# Reworking a Nanobody Against Blochmannia Sulfurtransferase, Round by Round

The target is a sulfurtransferase from Blochmannia.

Target sequence: MNQDKTNIITDLNGYLINTQDWNEKIAIKLAQSEGIILNSIHWKIIYFVRMFYQEYSMFPKIQTLINIIATQHNQKKGNSRYLIQLFPKKSVAQQIAKIAGLPKPKKCL

Starting nanobody, numbered straight along its chain: EVQLVESGGGVVQPGGSLRLSCVASRIIRRLNMIAWYRQTPGNQRDWLATISRRGNKQYADSVKGRFTVSRDNAKNTVYLQMNSLRPEDTALYYCRDLFHDYWGQGTLVTVSS

The predicted pose of the binder on its target:
């Protein structure tokens, strides 16, 4: 019943094993497994975190992501609220990393 | 500490072009991943473009095709080339170091006839 998911090589926690295999079709399938239908704002975030990881081998600060997608509604007290609406599960950073085909973010620093 | 200085702002007619520069202090270190933003009075800063150290680029839909970001690593400088300028492009323009989360002081662009 879930044989379509065997075509994507992930670890037990859903992270893509080989980041170089990532493409937009794989991202869509990874997002679907997270309950997300990707829109243009999701893609902006996904490509940004992939570009940042290529440069620094690390996940960007959440505040940087908020500022990239900044809207007038989220600038002050609800800066993370819109990001949570886009990526609603327990850890926004982990959910983004999974869909972007990146390793699990380190919590420290 | 990285310190950023924007320059190249000014007054330009609609349809004109302007090139902004973002320079890091020579005594601090080389430029990292740099983004350009702009701000009109009473509004938040809007993201426009990002350029990685390797030269990979990303643009906001509102400026794609009119604005080009580029970099010259030998001069420790990032540029924003703005073409086909419109009155609504009038704003204070900032560059930002996305790794250290530093901002420049801004350079004013006024597009008026």
């Amino acid at each position: 019943m879930n044989q379509d998911k065997t075509n994507i090589i992930t670890d037990l926690n859903g992270y893509l094993i080989n980041t170089q295999d990532w493409n937009e079709k794989i991202a869509i399938k990874l997002a679907q497994s997270e309950g997300i239908i990707l829109n243009s704002i999701h893609w902006k975030i996904i490509y940004f975190v992939r570009m940042f990881y290529q440069e620094y081998s690390m996940f960007p600060k959440i505040q940087t992501l908020i500022n990239i997608i900044a809207t007038q509604h989220n600038q002050k007290k609800g800066n993370s609220r819109y990001l949570i609406q886009l990526f609603p599960k327990k850890s926004v950073a982990q959910q983004i990393a999974k869909i972007a085909g990146l390793p699990k973010p380190k919590k420290c620093l | 500490e990285v310190q950023l200085v924007e320059s190249g702002g000014g007054v330009v007619q609609p349809g004109g072009s302007l090139r902004l520069s973002c320079v890091a202090s020579r005594i601090i270190r080389r430029l990292n991943m740099i983004a350009w933003y702009r701000q009109t009075p009473g509004n938040q800063r809007d993201w426009l473009a990002t350029i990685s150290r390797r030269g990979n680029k990303q643009y906001a839909d509102s400026v794609k095709g009119r604005f080009t970001v580029s970099r010259d690593n030998a001069k420790n400088t990032v540029y924003l080339q703005m073409n086909s300028l419109r009155p609504e492009d009038t704003a204070l323009y900032y560059c930002r170091d996305l790794f250290h989360d530093y901002w420049g002081q801004g350079t004013l662009v006024t597009v008026s006839s």

Every structure and every effect described here was computed by a model, and none has been tested at the bench.

## Round 1: M33W/L98A

This round made two substitutions in the binder, M33W in CDR1 and L98A in CDR3. By the model's reckoning, the M33W/L98A variant was a weaker binder than the reference, so the starting design stayed in place. Binder Met33 had packed against target Phe48, Met51, Phe52, Glu55 and Tyr56, with its backbone hydrogen-bonded to Tyr56, while binder Leu98 had packed on Phe48. No trustworthy pose emerged for the variant, so its new contacts are unknown. Alanine may simply have been too small to replace leucine's greasy surface against Phe48.

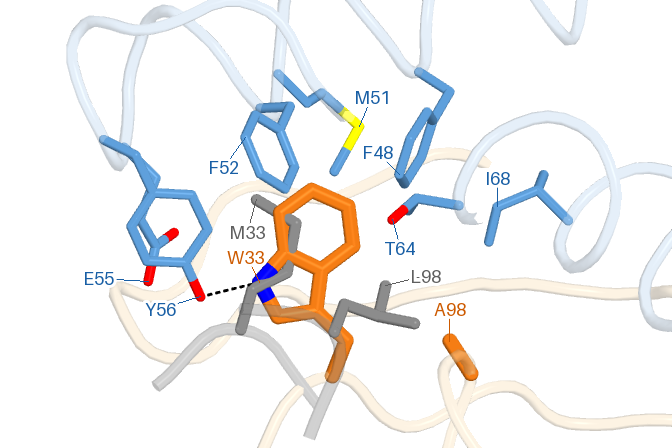
Binder substitutions M33W and L98A, with old side chains in gray, new ones in orange, and target Phe48, Met51, Phe52, Glu55, Tyr56, Thr64 and Ile68 in blue. Only one of the repeated predictions is pictured each time, with dashes for its possible hydrogen bonds; the discussion ignores those that don't recur across predictions.

## Round 2: T50A/Q58K

Two CDR2 substitutions came next, T50A and Q58K. With T50A/Q58K, the complex was predicted to be more loosely bound, and the reference did not change. Binder Thr50 had packed on target Met51, and the side chain of binder Gln58 had hydrogen-bonded to the backbone of target Lys44. The model could not place the new side chains reliably. One plausible cause is charge: Lys58 would have brought a second positive group close to Lys44.

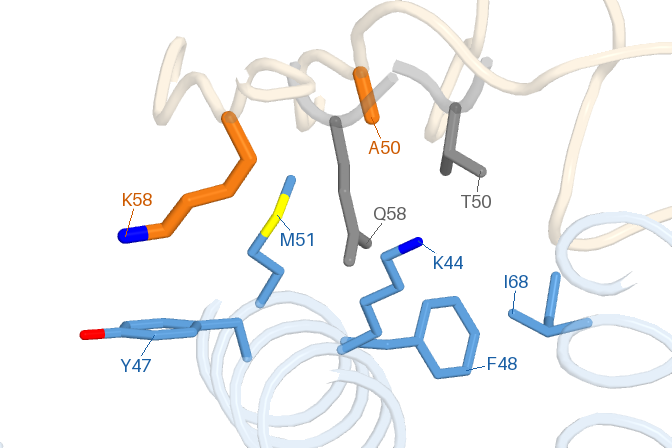
Binder substitutions Q58K and T50A near target Lys44, Tyr47, Phe48, Met51 and Ile68.

## Round 3: S52T/L98F

S52T in CDR2 was joined by L98F in CDR3. Swapping in S52T/L98F was expected to leave a weaker binder, and the reference was kept. Binder Ser52 had packed on target Met51 and Glu55 and hydrogen-bonded to Glu55, while Leu98 had rested against Phe48. What replaced those contacts is unclear, since the variant's pose was not dependable. Phenylalanine is still hydrophobic, but its larger, stiffer ring may have suited the space beside Phe48 less well than leucine did.

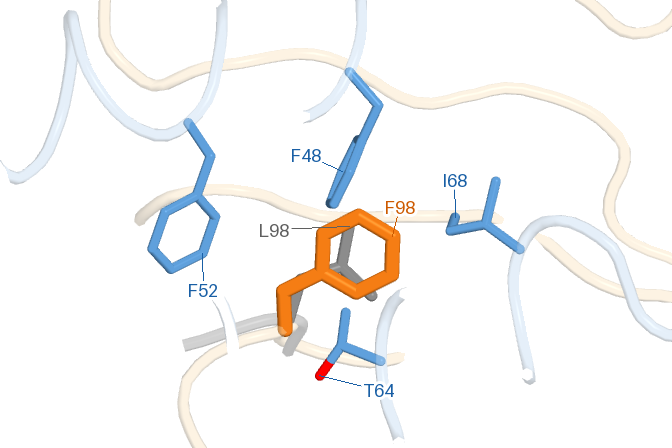
Binder substitution L98F laid onto the earlier design's pose, with target Phe48, Phe52, Thr64 and Ile68.

## Round 4: N32L/Q58Y

This round combined N32L in CDR1 with Q58Y in CDR2. Judged against the reference, the N32L/Q58Y variant's predicted hold on the target was looser, so neither substitution was carried forward. Binder Asn32 had packed on target Tyr56 and hydrogen-bonded to it, and binder Gln58 had held the backbone of Lys44. The variant's own contacts could not be read with confidence. Leucine's side chain cannot form hydrogen bonds, which may have cost the link to Tyr56.

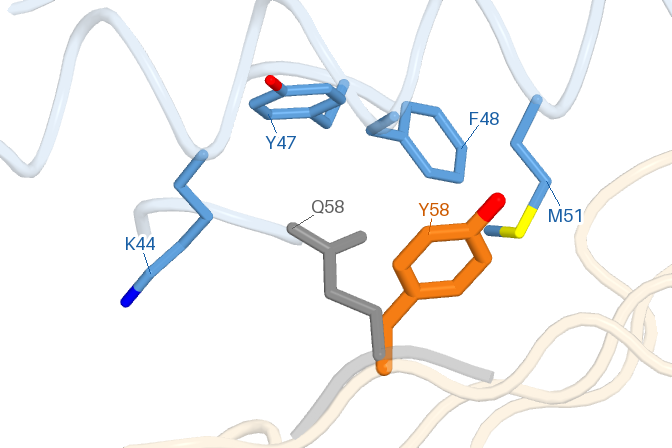
Binder substitution Q58Y laid onto the earlier design's pose, with target Lys44, Tyr47, Phe48 and Met51.

## Round 5: Q58N/R96K

Here Q58N in CDR2 was paired with R96K in CDR3. By the model's reckoning, the Q58N/R96K variant was a weaker binder than the reference, which remained the starting design. Binder Gln58 had used its side chain to hydrogen-bond to the backbone of target Lys44; binder Arg96 had made only glancing contact with Thr64 and Asn67. The new arrangement was left unresolved. Asparagine carries the same amide on a shorter arm, so it may have struggled to reach Lys44.

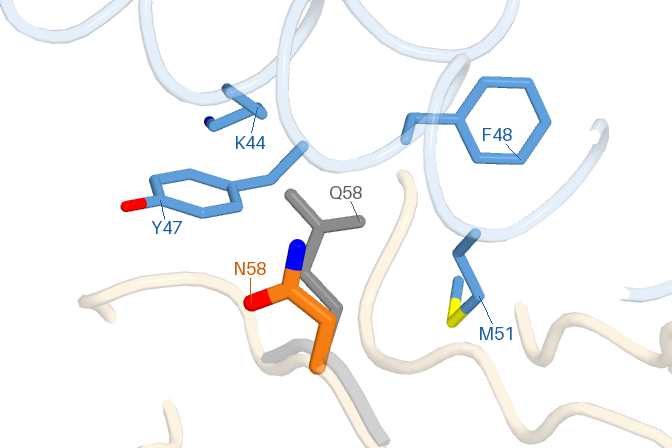
Binder substitution Q58N laid onto the earlier design's pose, with target Lys44, Tyr47, Phe48 and Met51.

## Round 6: R54Y/D101H

The substitutions were R54Y in CDR2 and D101H in CDR3. With R54Y/D101H, the complex was predicted to be more loosely bound, and the reference stood. Binder Arg54 had been closely engaged with target Glu55, through packing, a salt bridge and a backbone hydrogen bond. Binder Asp101 had no lasting contact with the target. Though the variant's pose was uncertain, tyrosine has no positive charge to offer Glu55, a likely part of the loss.

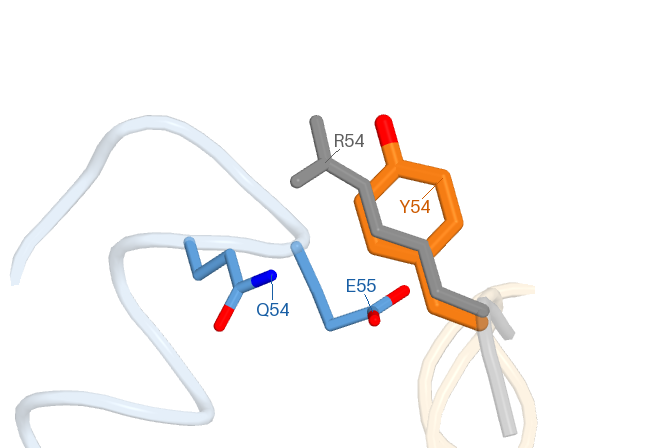
Binder substitution R54Y beside target Gln54 and Glu55.

## Round 7: F99R/D101Y

Both substitutions fell in CDR3, F99R and D101Y. Swapping in F99R/D101Y was expected to leave a weaker binder, so the reference was unchanged. Binder Phe99 had packed on target Tyr56 and Met58, while Asp101 had touched nothing consistently. No reliable picture of the variant was available, and the earlier contacts alone do not show which substitution did the harm, or why.

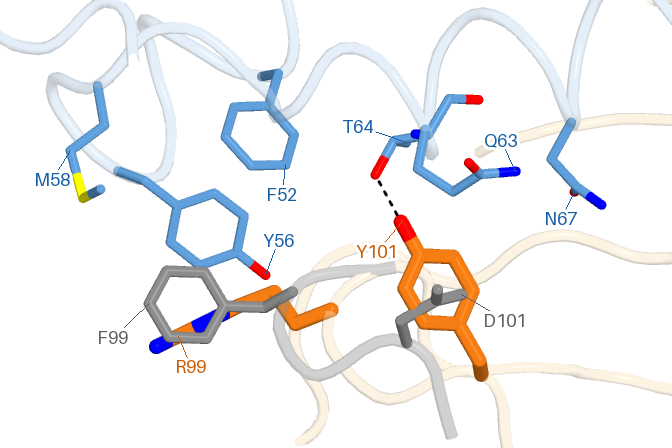
Binder substitutions F99R and D101Y near target Phe52, Tyr56, Met58, Gln63, Thr64 and Asn67.

## Round 8: N32R/M33F

Two neighbors in CDR1 changed together, N32R and M33F. Judged against the reference, the N32R/M33F variant's predicted hold on the target was looser, and both residues reverted. Asn32 had contacted target Tyr56, and Met33 had spread across Phe48, Met51, Phe52, Glu55 and Tyr56. The model settled on no firm placement for the new pair. Phenylalanine's rigid ring may have fitted that crowded surface less easily than methionine's flexible chain, but the pairing leaves the effect of Arg32 open.

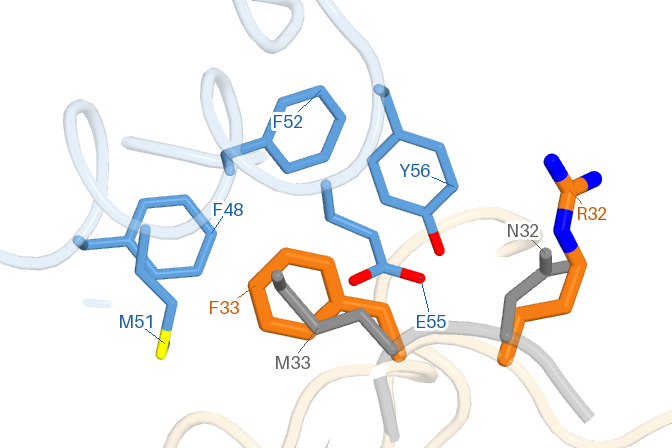
Binder substitutions M33F and N32R near target Phe48, Met51, Phe52, Glu55 and Tyr56.

## Round 9: M33Q/F99L

M33Q in CDR1 was tried alongside F99L in CDR3. By the model's reckoning, the M33Q/F99L variant was a weaker binder than the reference, so the starting design was retained. Met33 had covered the patch from target Phe48 to Tyr56, and Phe99 had packed on Tyr56 and Met58. The replacements could not be positioned with confidence. Glutamine is about as long as methionine but polar, and probably sat less comfortably against Phe48, Met51 and Phe52.

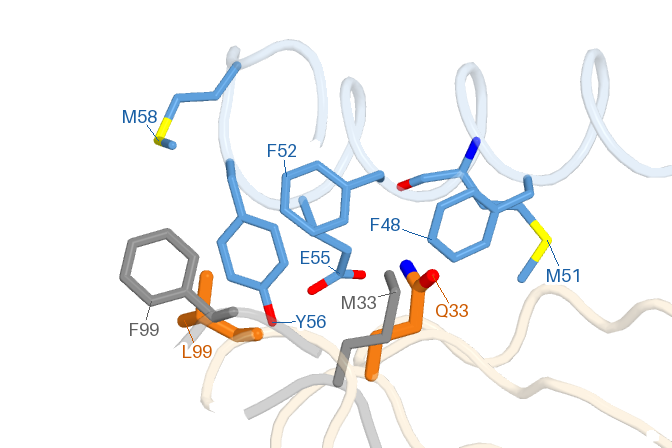
Binder substitutions M33Q and F99L near target Phe48, Met51, Phe52, Glu55, Tyr56 and Met58.

## Round 10: R53N/R54L

Adjacent CDR2 arginines were replaced, R53N and R54L. With R53N/R54L, the complex was predicted to be more loosely bound, and the reference kept both arginines. Each had made a backbone hydrogen bond to target Glu55; Arg53 had also packed on Tyr56, and Arg54 had packed on Glu55 and formed a salt bridge with it. The variant's contacts remained uncertain. Removing two positive charges beside an acidic residue offers a reasonable explanation, though the pair cannot be split.

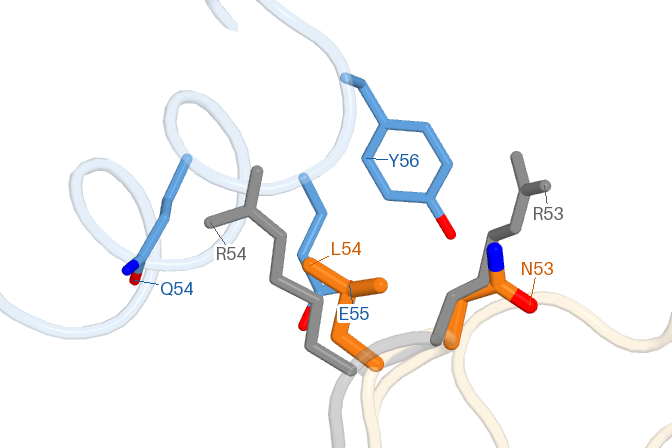
Binder substitutions R53N and R54L beside target Gln54, Glu55 and Tyr56.

## Round 11: K57A/D101G

This round brought together K57A in CDR2 and D101G in CDR3. Swapping in K57A/D101G was expected to leave a weaker binder, and the reference held. Binder Lys57 had only grazed target Met51, and Asp101 had made no stable contact. With so little lost directly and no dependable pose for the variant, the contacts do not explain the result.

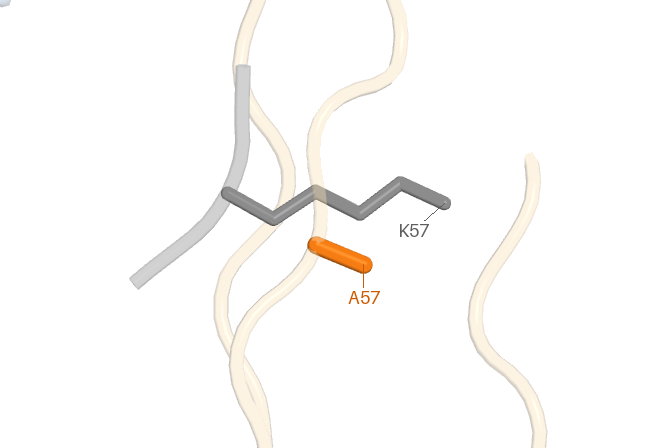
Binder substitution K57A, with no target residue close enough to be drawn.

## Round 12: Q58M/F99K

Q58M in CDR2 was combined with F99K in CDR3. Judged against the reference, the Q58M/F99K variant's predicted hold on the target was much firmer, so both substitutions were carried forward in a new reference. Gln58 had hydrogen-bonded to the backbone of target Lys44; Met58 instead packed on Lys44, Phe48 and Met51. Lys99 kept Phe99's packing on Tyr56 but not that on target Met58, and binder Gln44 lost its packing on Gln75. Methionine's hydrophobic chain plausibly suited Phe48 and Met51, although the two substitutions were not tested apart.

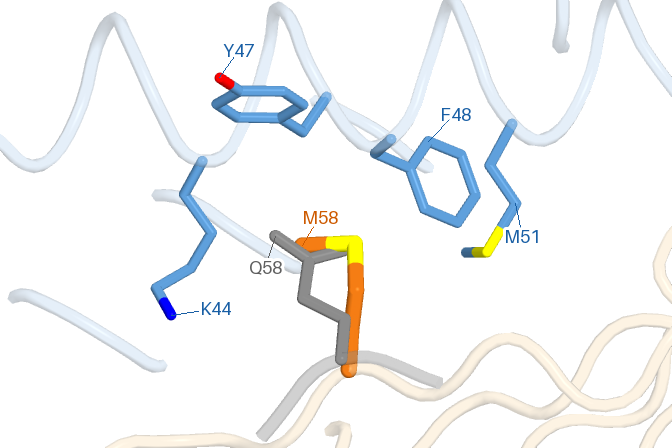
Binder substitution Q58M near target Lys44, Tyr47, Phe48 and Met51.

## Round 13: N32K/S52T

From the new reference, N32K in CDR1 was paired with S52T in CDR2. By the model's reckoning, the N32K/S52T variant was about as good a binder as the reference, which was left as it was. Lys32 retained Asn32's packing on target Tyr56 and added packing on Glu55. Against that, Thr52 kept Ser52's contact with Met51 but lost the one with Glu55, and binder Arg54 gave up its packing on Gln54 and its salt bridge with Glu55. The gains and losses may have roughly cancelled.

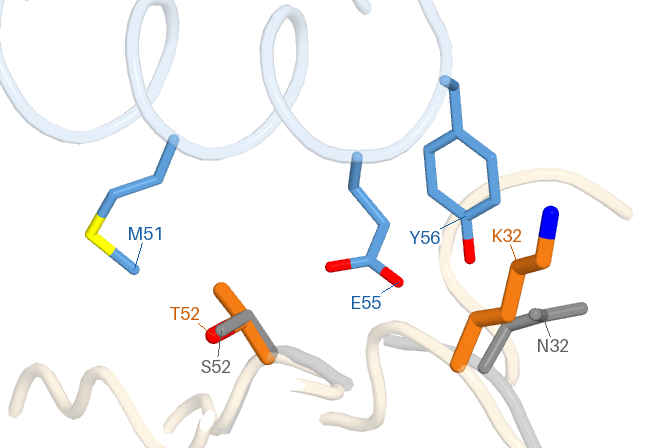
Binder substitutions S52T and N32K near target Met51, Glu55 and Tyr56.

## Round 14: N32R/K57W

N32R in CDR1 was now tried with K57W in CDR2. With N32R/K57W, the complex was predicted to be more tightly bound, and both substitutions joined the reference. Asn32 had only packed on target Tyr56. Arg32 packed on Tyr56 and Glu55, formed a salt bridge with Glu55 and hydrogen-bonded to its backbone. Trp57 merely brushed Met51, while binder Met58 gained packing on Tyr47. Ser52's packing on Glu55 and Arg54's salt bridge with it disappeared. Arginine's charge beside Glu55 is a sensible explanation, but Trp57 cannot be excluded as a contributor.

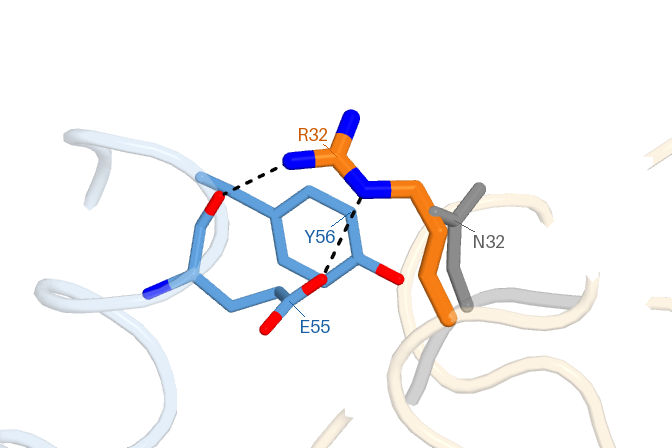
Binder substitution N32R beside target Glu55 and Tyr56.

## Round 15: M33N/Y59R

M33N in CDR1 was matched with Y59R in CDR2. Swapping in M33N/Y59R was expected to leave a much weaker binder, and the reference was untouched. Met33 still covered target Phe48, Met51, Phe52, Glu55 and Tyr56, and the backbone of binder Tyr59 hydrogen-bonded to Lys44. The variant gave no secure view of either replacement. Asparagine is shorter and more polar than methionine, so it probably covered that largely hydrophobic patch poorly.

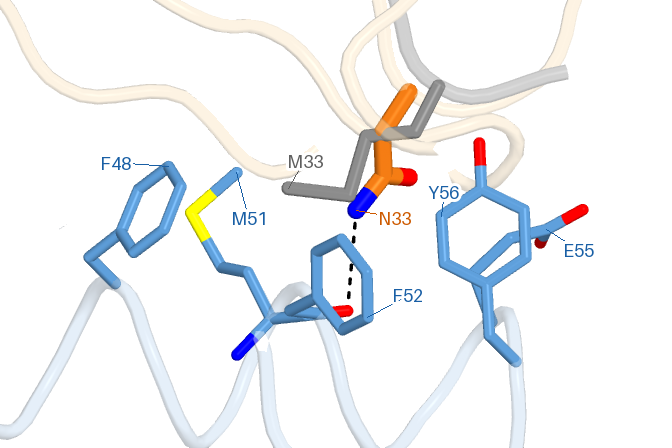
Binder substitution M33N near target Phe48, Met51, Phe52, Glu55 and Tyr56.

## Round 16: M33K/R96Q

The next pair was M33K in CDR1 and R96Q in CDR3. Judged against the reference, the M33K/R96Q variant's predicted hold on the target was much looser, so Met33 and Arg96 stayed. Met33 had its broad packing to lose, and Arg96 by this stage hydrogen-bonded to target Thr64. How the variant sat could not be established. Placing lysine's charge against Phe48, Met51 and Phe52 was probably unfavorable, though losing Arg96 may also have mattered.

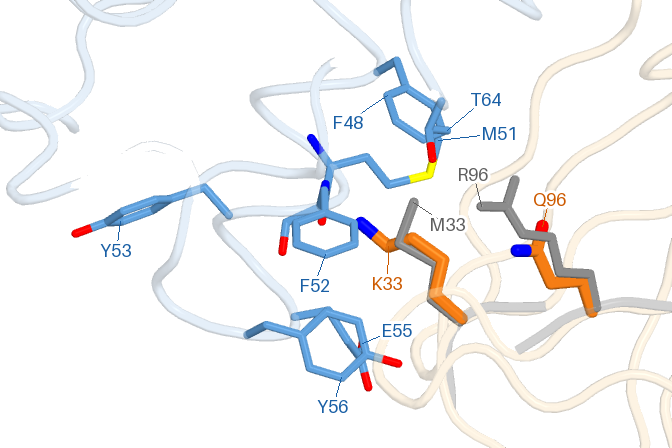
Binder substitutions M33K and R96Q laid onto the earlier design's pose, with target Phe48, Met51, Phe52, Tyr53, Glu55, Tyr56 and Thr64.

## Round 17: W57V/K99V

W57V in CDR2 was combined with K99V in CDR3. By the model's reckoning, the W57V/K99V variant was a much weaker binder than the reference, which was kept. Trp57 had scarcely met target Met51, and Val57 met nothing steadily. Lys99 had packed on Tyr56 and Met58; Val99 packed on Phe52 and Tyr56 instead. Elsewhere, binder Gln44 lost a backbone-to-backbone hydrogen bond with Lys76, packing on Lys77 and a side-chain hydrogen bond to the backbone of Gly78. Valine's shorter chain may explain the lost contact with Met58, but not clearly the changes at Gln44.

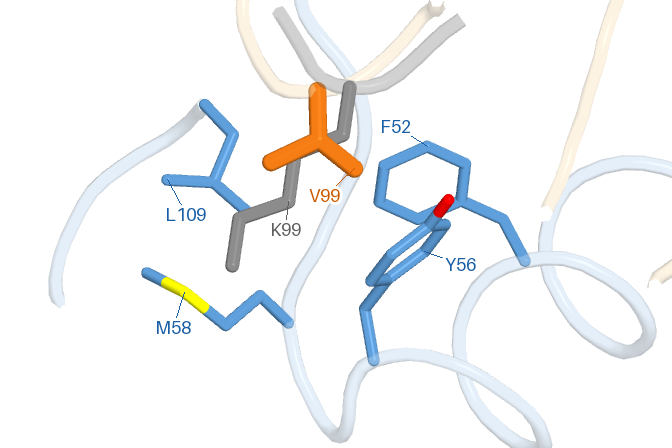
Binder substitution K99V near target Phe52, Tyr56, Met58 and Leu109.

## Round 18: R53N/K99E

R53N in CDR2 returned, this time with K99E in CDR3. With R53N/K99E, the complex was predicted to be much more loosely bound, and the reference did not move. Arg53 had paired with target Glu55 through a salt bridge and a backbone hydrogen bond, while Lys99 had packed on Tyr56 and Met58. The variant's geometry was too uncertain to interpret. Asparagine carries no charge to maintain the salt bridge, which may account for part of the drop; the share due to Glu99 is unknown.

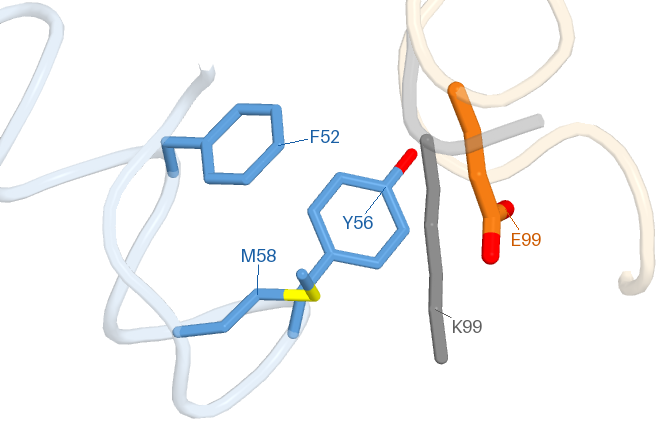
Binder substitution K99E near target Phe52, Tyr56 and Met58.

## Round 19: R53S/W57T

Two CDR2 substitutions were made, R53S and W57T. Swapping in R53S/W57T was expected to leave a stronger binder, and both entered the reference. Ser53 kept Arg53's backbone hydrogen bond to target Glu55 and exchanged the salt bridge for another hydrogen bond. Thr57, like Trp57, only skimmed Met51, and binder Leu98 gained packing on Phe52. With Arg32 already paired to Glu55, a second positive charge may have been dispensable, but the separate effects of Ser53 and Thr57 are unknown.

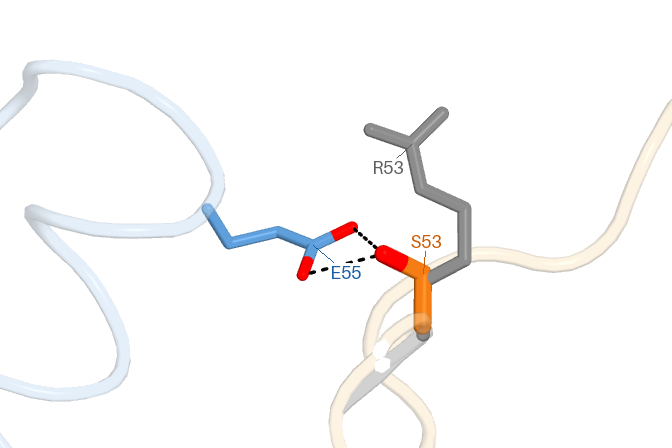
Binder substitution R53S beside target Glu55.

## The best design

The design from Round 19 was the best overall, and was predicted to bind far more strongly than the start. It carried N32R, R53S, K57T, Q58M and F99K.

Final nanobody: EVQLVESGGGVVQPGGSLRLSCVASRIIRRLRMIAWYRQTPGNQRDWLATISSRGNTMYADSVKGRFTVSRDNAKNTVYLQMNSLRPEDTALYYCRDLKHDYWGQGTLVTVSS

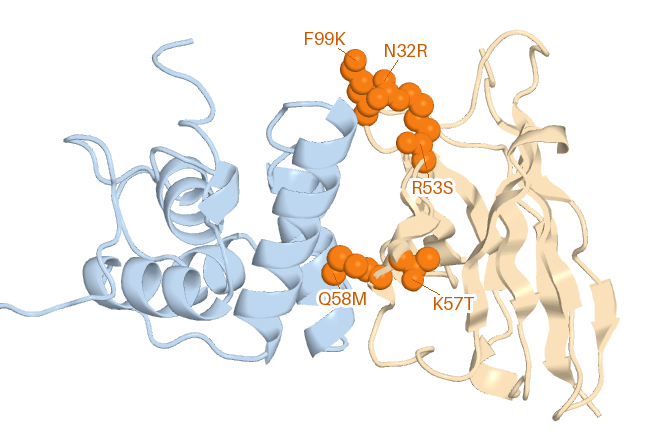
The whole final complex, with the target in pale blue, the binder in pale orange, and side chains that differ from the start as orange spheres.

## What this target wants from a binder

The predictions favor a hydrophobic center with polar and charged contacts around it. At binder position 33, keep methionine: tryptophan, phenylalanine, glutamine, asparagine and lysine all appeared in weaker variants, though always with a partner. Position 58 also favors methionine, against target Lys44, Tyr47, Phe48 and Met51; lysine, tyrosine and asparagine there fared worse. Leucine at 98 is the safer choice over alanine or phenylalanine.

Target Glu55 favors a positive partner, and arginine at 32 supplies one, provided Met33 is kept. Serine suits position 53, where asparagine twice accompanied a loss. Arg54 is best left alone, since tyrosine and leucine both coincided with weaker predictions.

Lysine is favored at 99, packing on target Tyr56 and Met58; arginine, leucine, valine and glutamate there did worse. Position 57 is harder to read, because tryptophan and threonine came with gains, and alanine and valine with losses, despite little contact. Arg96, which hydrogen-bonds to target Thr64, and Asp101, which ends in a salt bridge with target Lys61, are also worth keeping.

Above all, avoid polar or charged replacements at Met33, and avoid removing positive charge near Glu55 unless another residue supplies it. Because every round changed two positions, these remain leanings, not isolated effects.